# Side-chain preferences at the interface of a minibinder with a DUF1801 protein

A lone tryptophan stands out among the tyrosines and lysines of the site examined on the target, a bacterial DUF1801 domain-containing protein. The binder is an 89-residue helical miniprotein. All structures and outcomes here are computed predictions, and none has been tested in the laboratory.

Target sequence: MAENKTKPTSVSVADFVNGAEPPQRRAEAQQLIEMMERISGEPATMWGPSIIGFGRYAYTYESGHSGEAPRIAFSPRKSALTLYLGSEYPARDELLAKLGKHKKGKGCLYITKLADVDAAVLEEMIAASWRERLERYPL

Starting binder: SRLLAALRARFRERHSDLPDDVPWAVLEAFIAYFRYFDRWDADGDGDDDEEAERRNERRYAIVADWARANGMDPEEFTFSLFDLYDEVQ

Predicted complex (target, then binder):
Amino acid sequence: MAENKTKPTSVSVADFVNGAEPPQRRAEAQQLIEMMERISGEPATMWGPSIIGFGRYAYTYESGHSGEAPRIAFSPRKSALTLYLGSEYPARDELLAKLGKHKKGKGCLYITKLADVDAAVLEEMIAASWRERLERYPL
Amino acid sequence: SRLLAALRARFRERHSDLPDDVPWAVLEAFIAYFRYFDRWDADGDGDDDEEAERRNERRYAIVADWARANGMDPEEFTFSLFDLYDEVQ
């Protein structure tokens, strides 16, 4: 088998979100979906069992291995929202300093409650990530 | 462990032409890296410990170094592992 890659699934995003726990996580997922659909112009799709992604791009490593990924994504996990925004978009450190309560990893961002972050700053971060990913992997 | 074995097997299924399997040490570092964030607020500690963050950065470095050595982008590699981790839970 030469090709193997992460792929979107046919699972309904609405059904997945309706099952998220606790109830606050459902509302937060709906807010992130609205924000990310508006910024990306792409519909939400499921990537694996818990990741909600927007857009897609194909990559090929120098080794010749290939895959697909959403351009931006998040997962409404029980203990935190995990946002997959990458780390290469401009002004990331400045935006994180203004965001509010979070933890950062390489390529991901953890937020326990959307109420603890500045929505306008978060929207700017999502938009910056989307633009960087579109420039890096054009349509 | 069953988790590590399942994660490695699922990664191989999706990357069938990879010459070597992901080492156990890399998968262990990934799981510890992810669980640091997944449990961040659950313990009720809330303590932002710079040493704990530095320790978690070292875990990420193990994962990222292996990805680069095998011609993979570290962020795409870790995203694939995140996705598969959810599948095997």

Each mutant is made from, and compared with, the best design so far, called the reference. Substitutions are always in the binder. The first reference is the starting binder, which the calculation cannot place reliably on the target.

## Binder loops and the approach to the target

D48N, in a binder loop, ranks worse than the reference and is dropped. It removes a negative charge with little change in size. Neither design has a dependable bound structure, so contacts cannot explain the result.

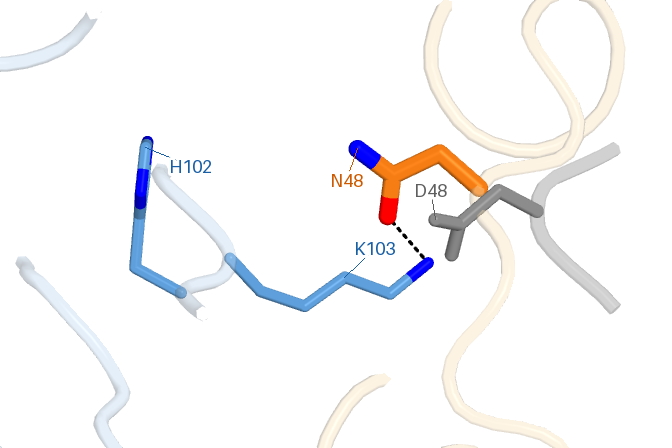
D48N with target His102 and Lys103, showing the old side chain in gray, the new one in orange and target residues in blue. The close-ups each come from a single predicted structure, whose polar contacts are dashed; the description keeps to bonds found in a majority of the models.

With H15F, predicted binding is far stronger, and this mutant becomes the reference. The binder now takes a definite position, with Phe15, at the end of helix 1, lying against target His65. A nonpolar ring may cover that histidine more favorably than the original polar imidazole.

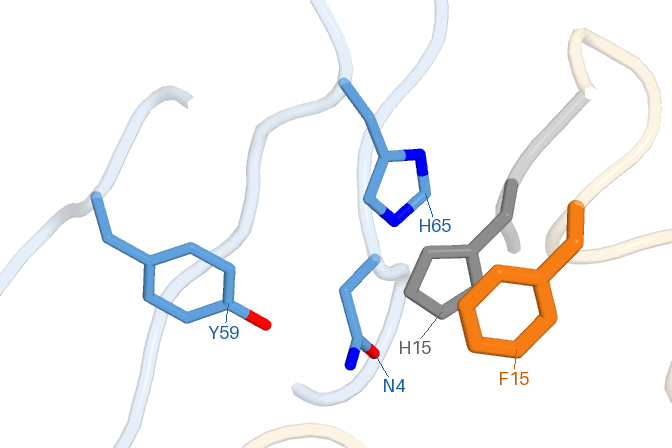
H15F with target Asn4, Tyr59 and His65.

## Helix 4 and the surface around target Ile51

S80D is strongly disfavored by the calculation. In the reference, Ser80 of binder helix 4 hydrogen-bonds to target Asn4, whereas with aspartate the binder's placement becomes uncertain again. The larger, charged group may be hard to accommodate where a small hydroxyl fits.

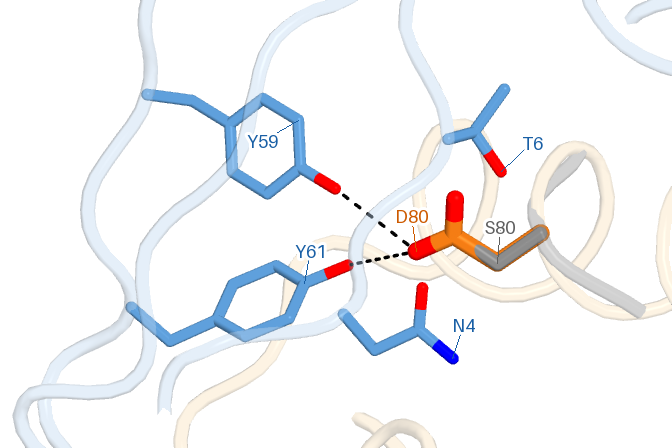
S80D with target Asn4, Thr6, Tyr59 and Tyr61.

Computed binding goes up sharply with D83E, which is carried forward. Binder Asp83 touches and hydrogen-bonds to target Thr6, while the longer glutamate gives up that bond but lies against both Thr6 and Ile51. Elsewhere, binder Arg14 gains a hydrogen bond to target Asn4, binder Asp38 a salt bridge with target Arg77, and binder Phe82 a contact with target Ile51. The extra methylene appears to let the wider interface settle better.

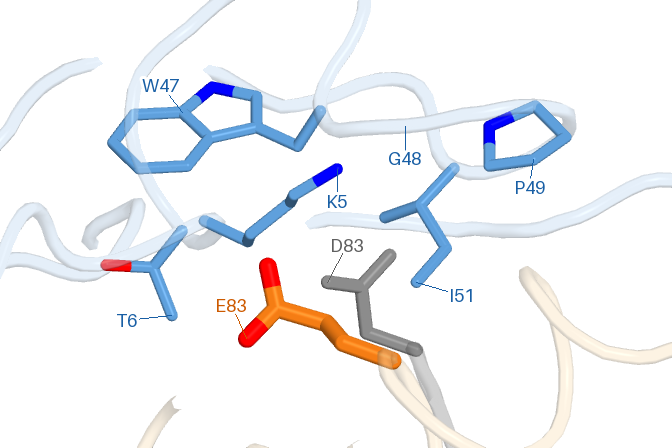
D83E with target Thr6, Trp47, Pro49 and Ile51.

The triple mutant W40Q, F79I and E83M ranks far worse. On binder helix 2, Trp40 rests against target Lys103, but glutamine finds no lasting partner. On helix 4, Phe79 spans target Ile51, Pro70 and Tyr84, of which isoleucine keeps only Tyr84. Binder Met83 retains the glutamate's contacts. The lost aromatic rings are plausible causes, though this mutant cannot separate the three substitutions.

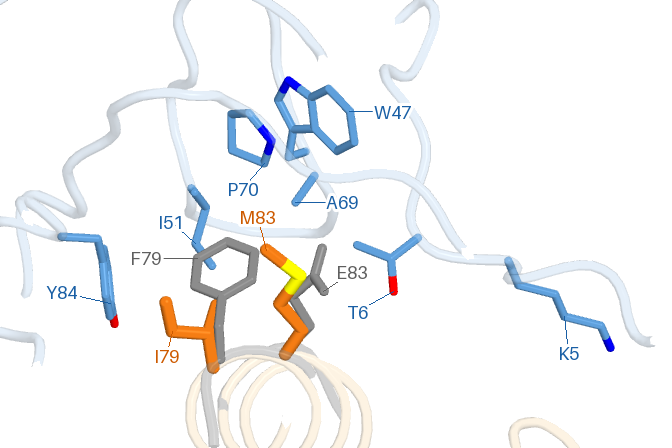
E83M and F79I with target Thr6, Ile51, Pro70 and Tyr84.

F79I alone makes predicted binding far weaker, so it is sufficient for a large loss. The side chain again leaves target Ile51 and Pro70. Binder Arg14 and Asp86 also lose their hydrogen bonds to target Asn4 and the Ser50 backbone, and a new contact between binder Glu75 and target Gly86 does not compensate.

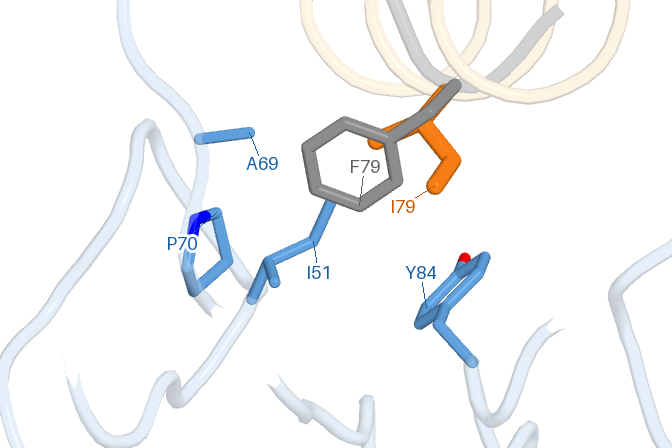
F79I with target Ile51, Ala69, Pro70 and Tyr84.

For F79V, computed binding goes down steeply, and the reference keeps Phe79. Valine, like isoleucine, reaches only target Tyr84. Both replacements are hydrophobic, which suggests that this patch needs the reach and flat face of the ring. Their beta branching may also suit the helix less well.

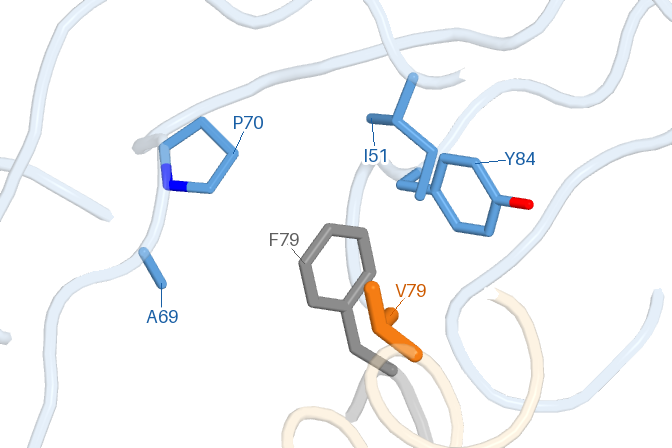
F79V with target Ile51, Ala69, Pro70 and Tyr84.

## Helix 1 and the target's N-terminal segment

Together, R10Y, R14S and D47Q are disfavored by the calculation. Binder Tyr10 gains a contact with target Lys5. However, Ser14 only grazes the segment where the arginine lies along target Asn4 and Lys5 and hydrogen-bonds to Asn4. The backbone hydrogen bond from binder loop position 47 to target Lys103 disappears, as does the bond from binder Asp38 to target Ser79. No single substitution can be assigned the loss.

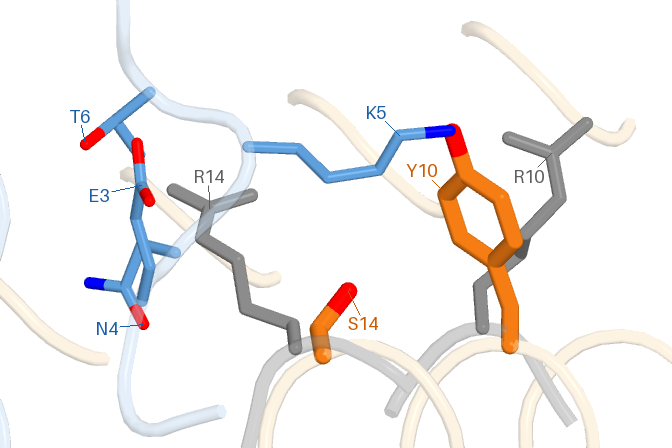
R14S and R10Y with target Glu3, Asn4, Lys5 and Thr6.

The single mutant R14Y ranks worse, so Arg14 stays. Tyrosine remains against target Lys5 but lets go of Asn4. Other binder residues gain contacts with target Lys5 and Thr6, while binder Phe15, Asp38 and Phe82 lose theirs with target His65, Arg77 and Ile51, respectively. The ring may shift the binder toward the target's N-terminal segment at the expense of the rest of the site.

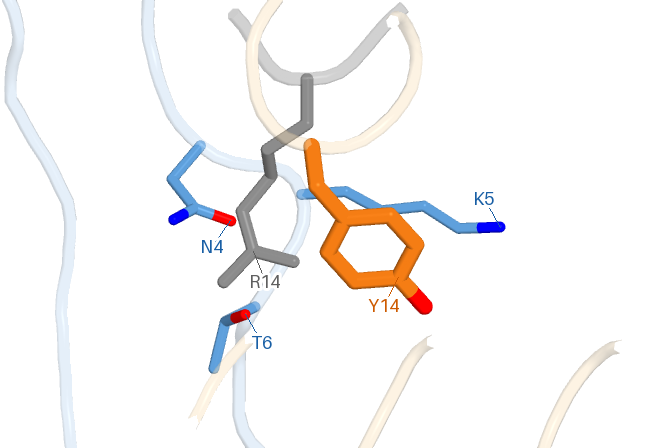
R14Y with target Asn4, Lys5 and Thr6.

## The target's tyrosine cluster and the interface margins

Predicted binding is essentially unchanged by A42T, E76I and F82T, which are not kept. Binder position 42 has no persistent target contact with either residue. Ile76 still lies against target Tyr57 and Tyr59 but cannot make the glutamate's hydrogen bonds to target Tyr57, Tyr61 and Tyr137. Binder Thr82 merely brushes target Ile51, Arg77 and Tyr84, which the phenylalanine covers, and further contacts lapse elsewhere. These losses do not explain the level outcome.

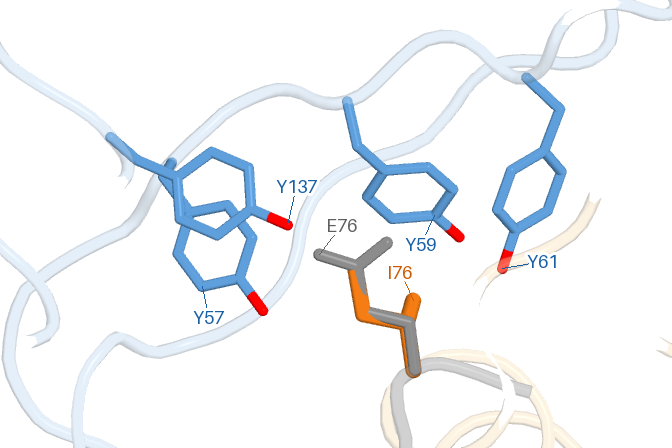
E76I with target Tyr57, Tyr59, Tyr61 and Tyr137.

The calculation favors D41A, in helix 2, and it joins the reference. The aspartate hardly reaches target Thr112, whereas alanine sits against target Ser79. A methyl group is probably cheaper to bury than an unpaired carboxylate, and alanine also suits a helix. Binder Arg14 loses its hydrogen bond to target Asn4 here, so that bond alone is unlikely to explain the preference for arginine.

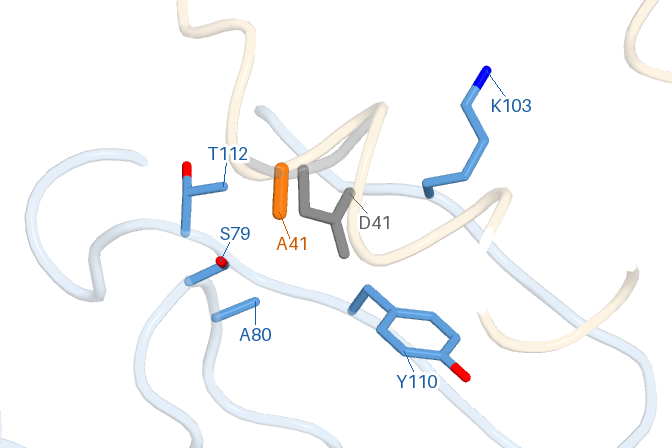
D41A with target Ser79, Ala80, Tyr110 and Thr112.

Combining E13S, E76H and E83D makes computed binding go down. Binder Ser13 comes only faintly into contact with target Lys5. His76 keeps the hydrogen bonds to target Tyr57 and Tyr61 but not Tyr137, and position 83 meets the target only lightly with either acid. Binder Phe15 and Asp17 leave target His65, while Arg14 and Phe15 gain contacts with the target's N-terminal segment. Reversing the favorable D83E may contribute, but its effect is not isolated here.

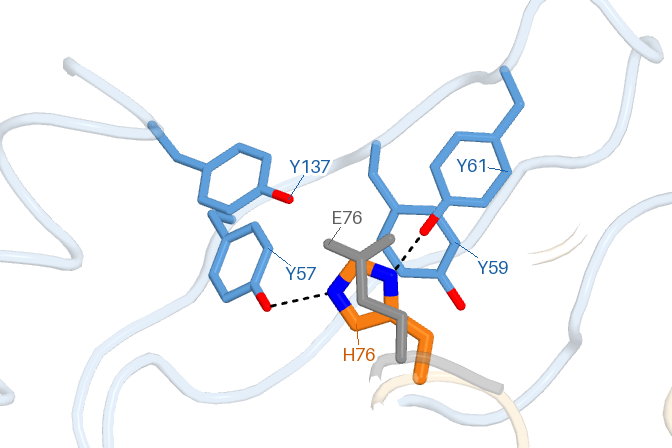
E76H with target Tyr57, Tyr59, Tyr61 and Tyr137.

D73V ranks about level with the reference and is set aside. In the binder loop before helix 4, either residue leans on target Tyr61 and hydrogen-bonds to it through the binder backbone. A main-chain bond needs no particular side chain, which may explain the tolerance.

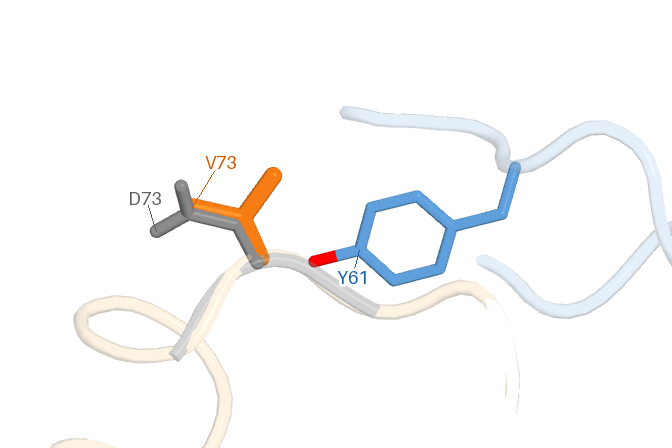
D73V with target Tyr61.

The calculation is largely indifferent to E87V, and the reference stands. Near the end of helix 4, glutamate and valine both rest on target Pro49, suggesting that this contact depends on side-chain carbons more than on charge. New contacts from binder Arg14 to target Thr6 and from binder Glu83 to target Ile51 bring no clear advantage.

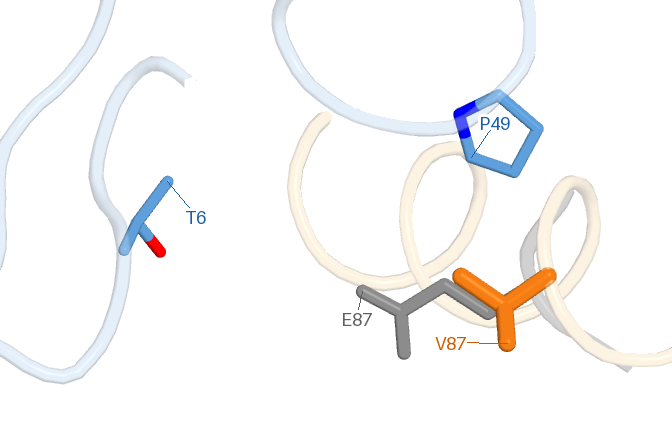
E87V with target Thr6 and Pro49.

## Helix 2, the target's lysine-rich loop and target Arg77

Predicted binding is weaker with F37L. Binder Phe37 lies across target Lys103, Lys104, Gly105 and Tyr110, while leucine reaches only Lys103 and Tyr110. The salt bridge from binder Asp38 to target Arg77 and the contacts of binder Asp86 with target Ser50 also go, although others appear. A flat ring probably covers this stretch of target loop better than a branched aliphatic chain.

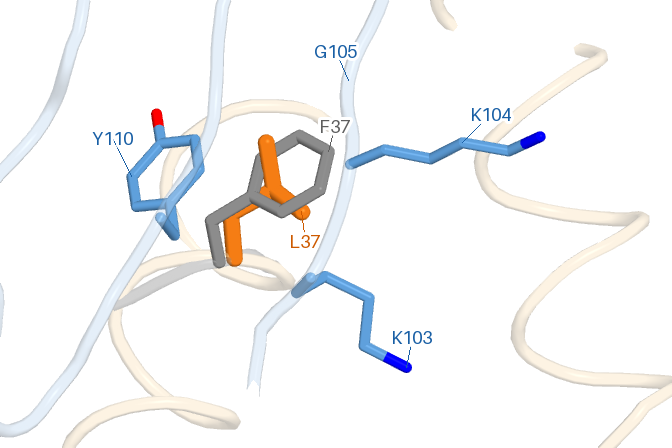
F37L with target Lys103, Lys104, Gly105 and Tyr110.

The mutant carrying F34I, D38E and E53K ranks better and becomes the reference. Yet each substitution gives up a direct interaction. Position 34 leaves target Arg77 and just skims Tyr110, Glu38 lacks the aspartate's salt bridge with Arg77, and Lys53, in helix 3, lacks the glutamate's bridge with target Lys103. Binder Asp86 instead pairs with target Arg77, at some cost to its contacts with Ser50, and binder Tyr33 and Glu76 settle against target Cys108 and Tyr57, respectively. This rearrangement may account for the gain, which cannot be credited to any one substitution.

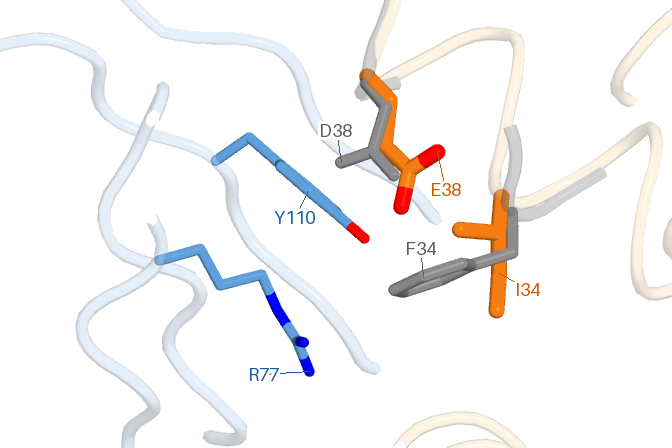
F34I and D38E with target Arg77 and Tyr110.

## The whole interface

This last reference is the best design overall. It carries H15F, F34I, D38E, D41A, E53K and D83E, ranks far better than the starting binder and has a confidently predicted interface.

Final binder: SRLLAALRARFRERFSDLPDDVPWAVLEAFIAYIRYFERWAADGDGDDDEEAKRRNERRYAIVADWARANGMDPEEFTFSLFELYDEVQ

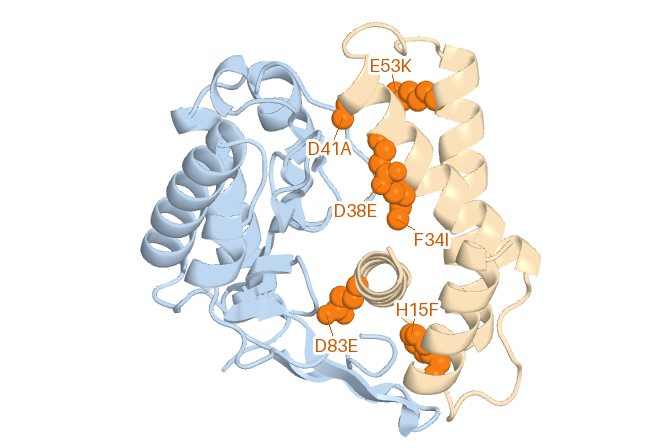
The final complex, with the target in pale blue, the binder in pale orange and side chains that differ from the start as orange spheres.

The predictions favor a binder that lays aromatic rings on separate patches of this target: Phe79 on target Ile51, Pro70 and Tyr84, Phe15 on target His65, and Phe37 on the target's lysine-rich loop and Tyr110. Binder Trp40 covers the same loop, though its contribution is never isolated. They also favor glutamate over aspartate at binder position 83, arginine at 14, and small uncharged residues at 41 and 80.

Around these positions, binder Asp45, Asp48, Asp73 and Asp86 pair in the model with target Lys101, Lys103, Arg136 and Arg77, respectively. Individual polar contacts are an uncertain guide, however, since several can be lost without a net predicted penalty, and binder positions 73 and 87 both accept valine. What the predictions disfavor is a smaller aliphatic side chain at binder position 79 or 37, aspartate at 80 or 41, tyrosine at 14 and, at least in the starting binder, asparagine at 48.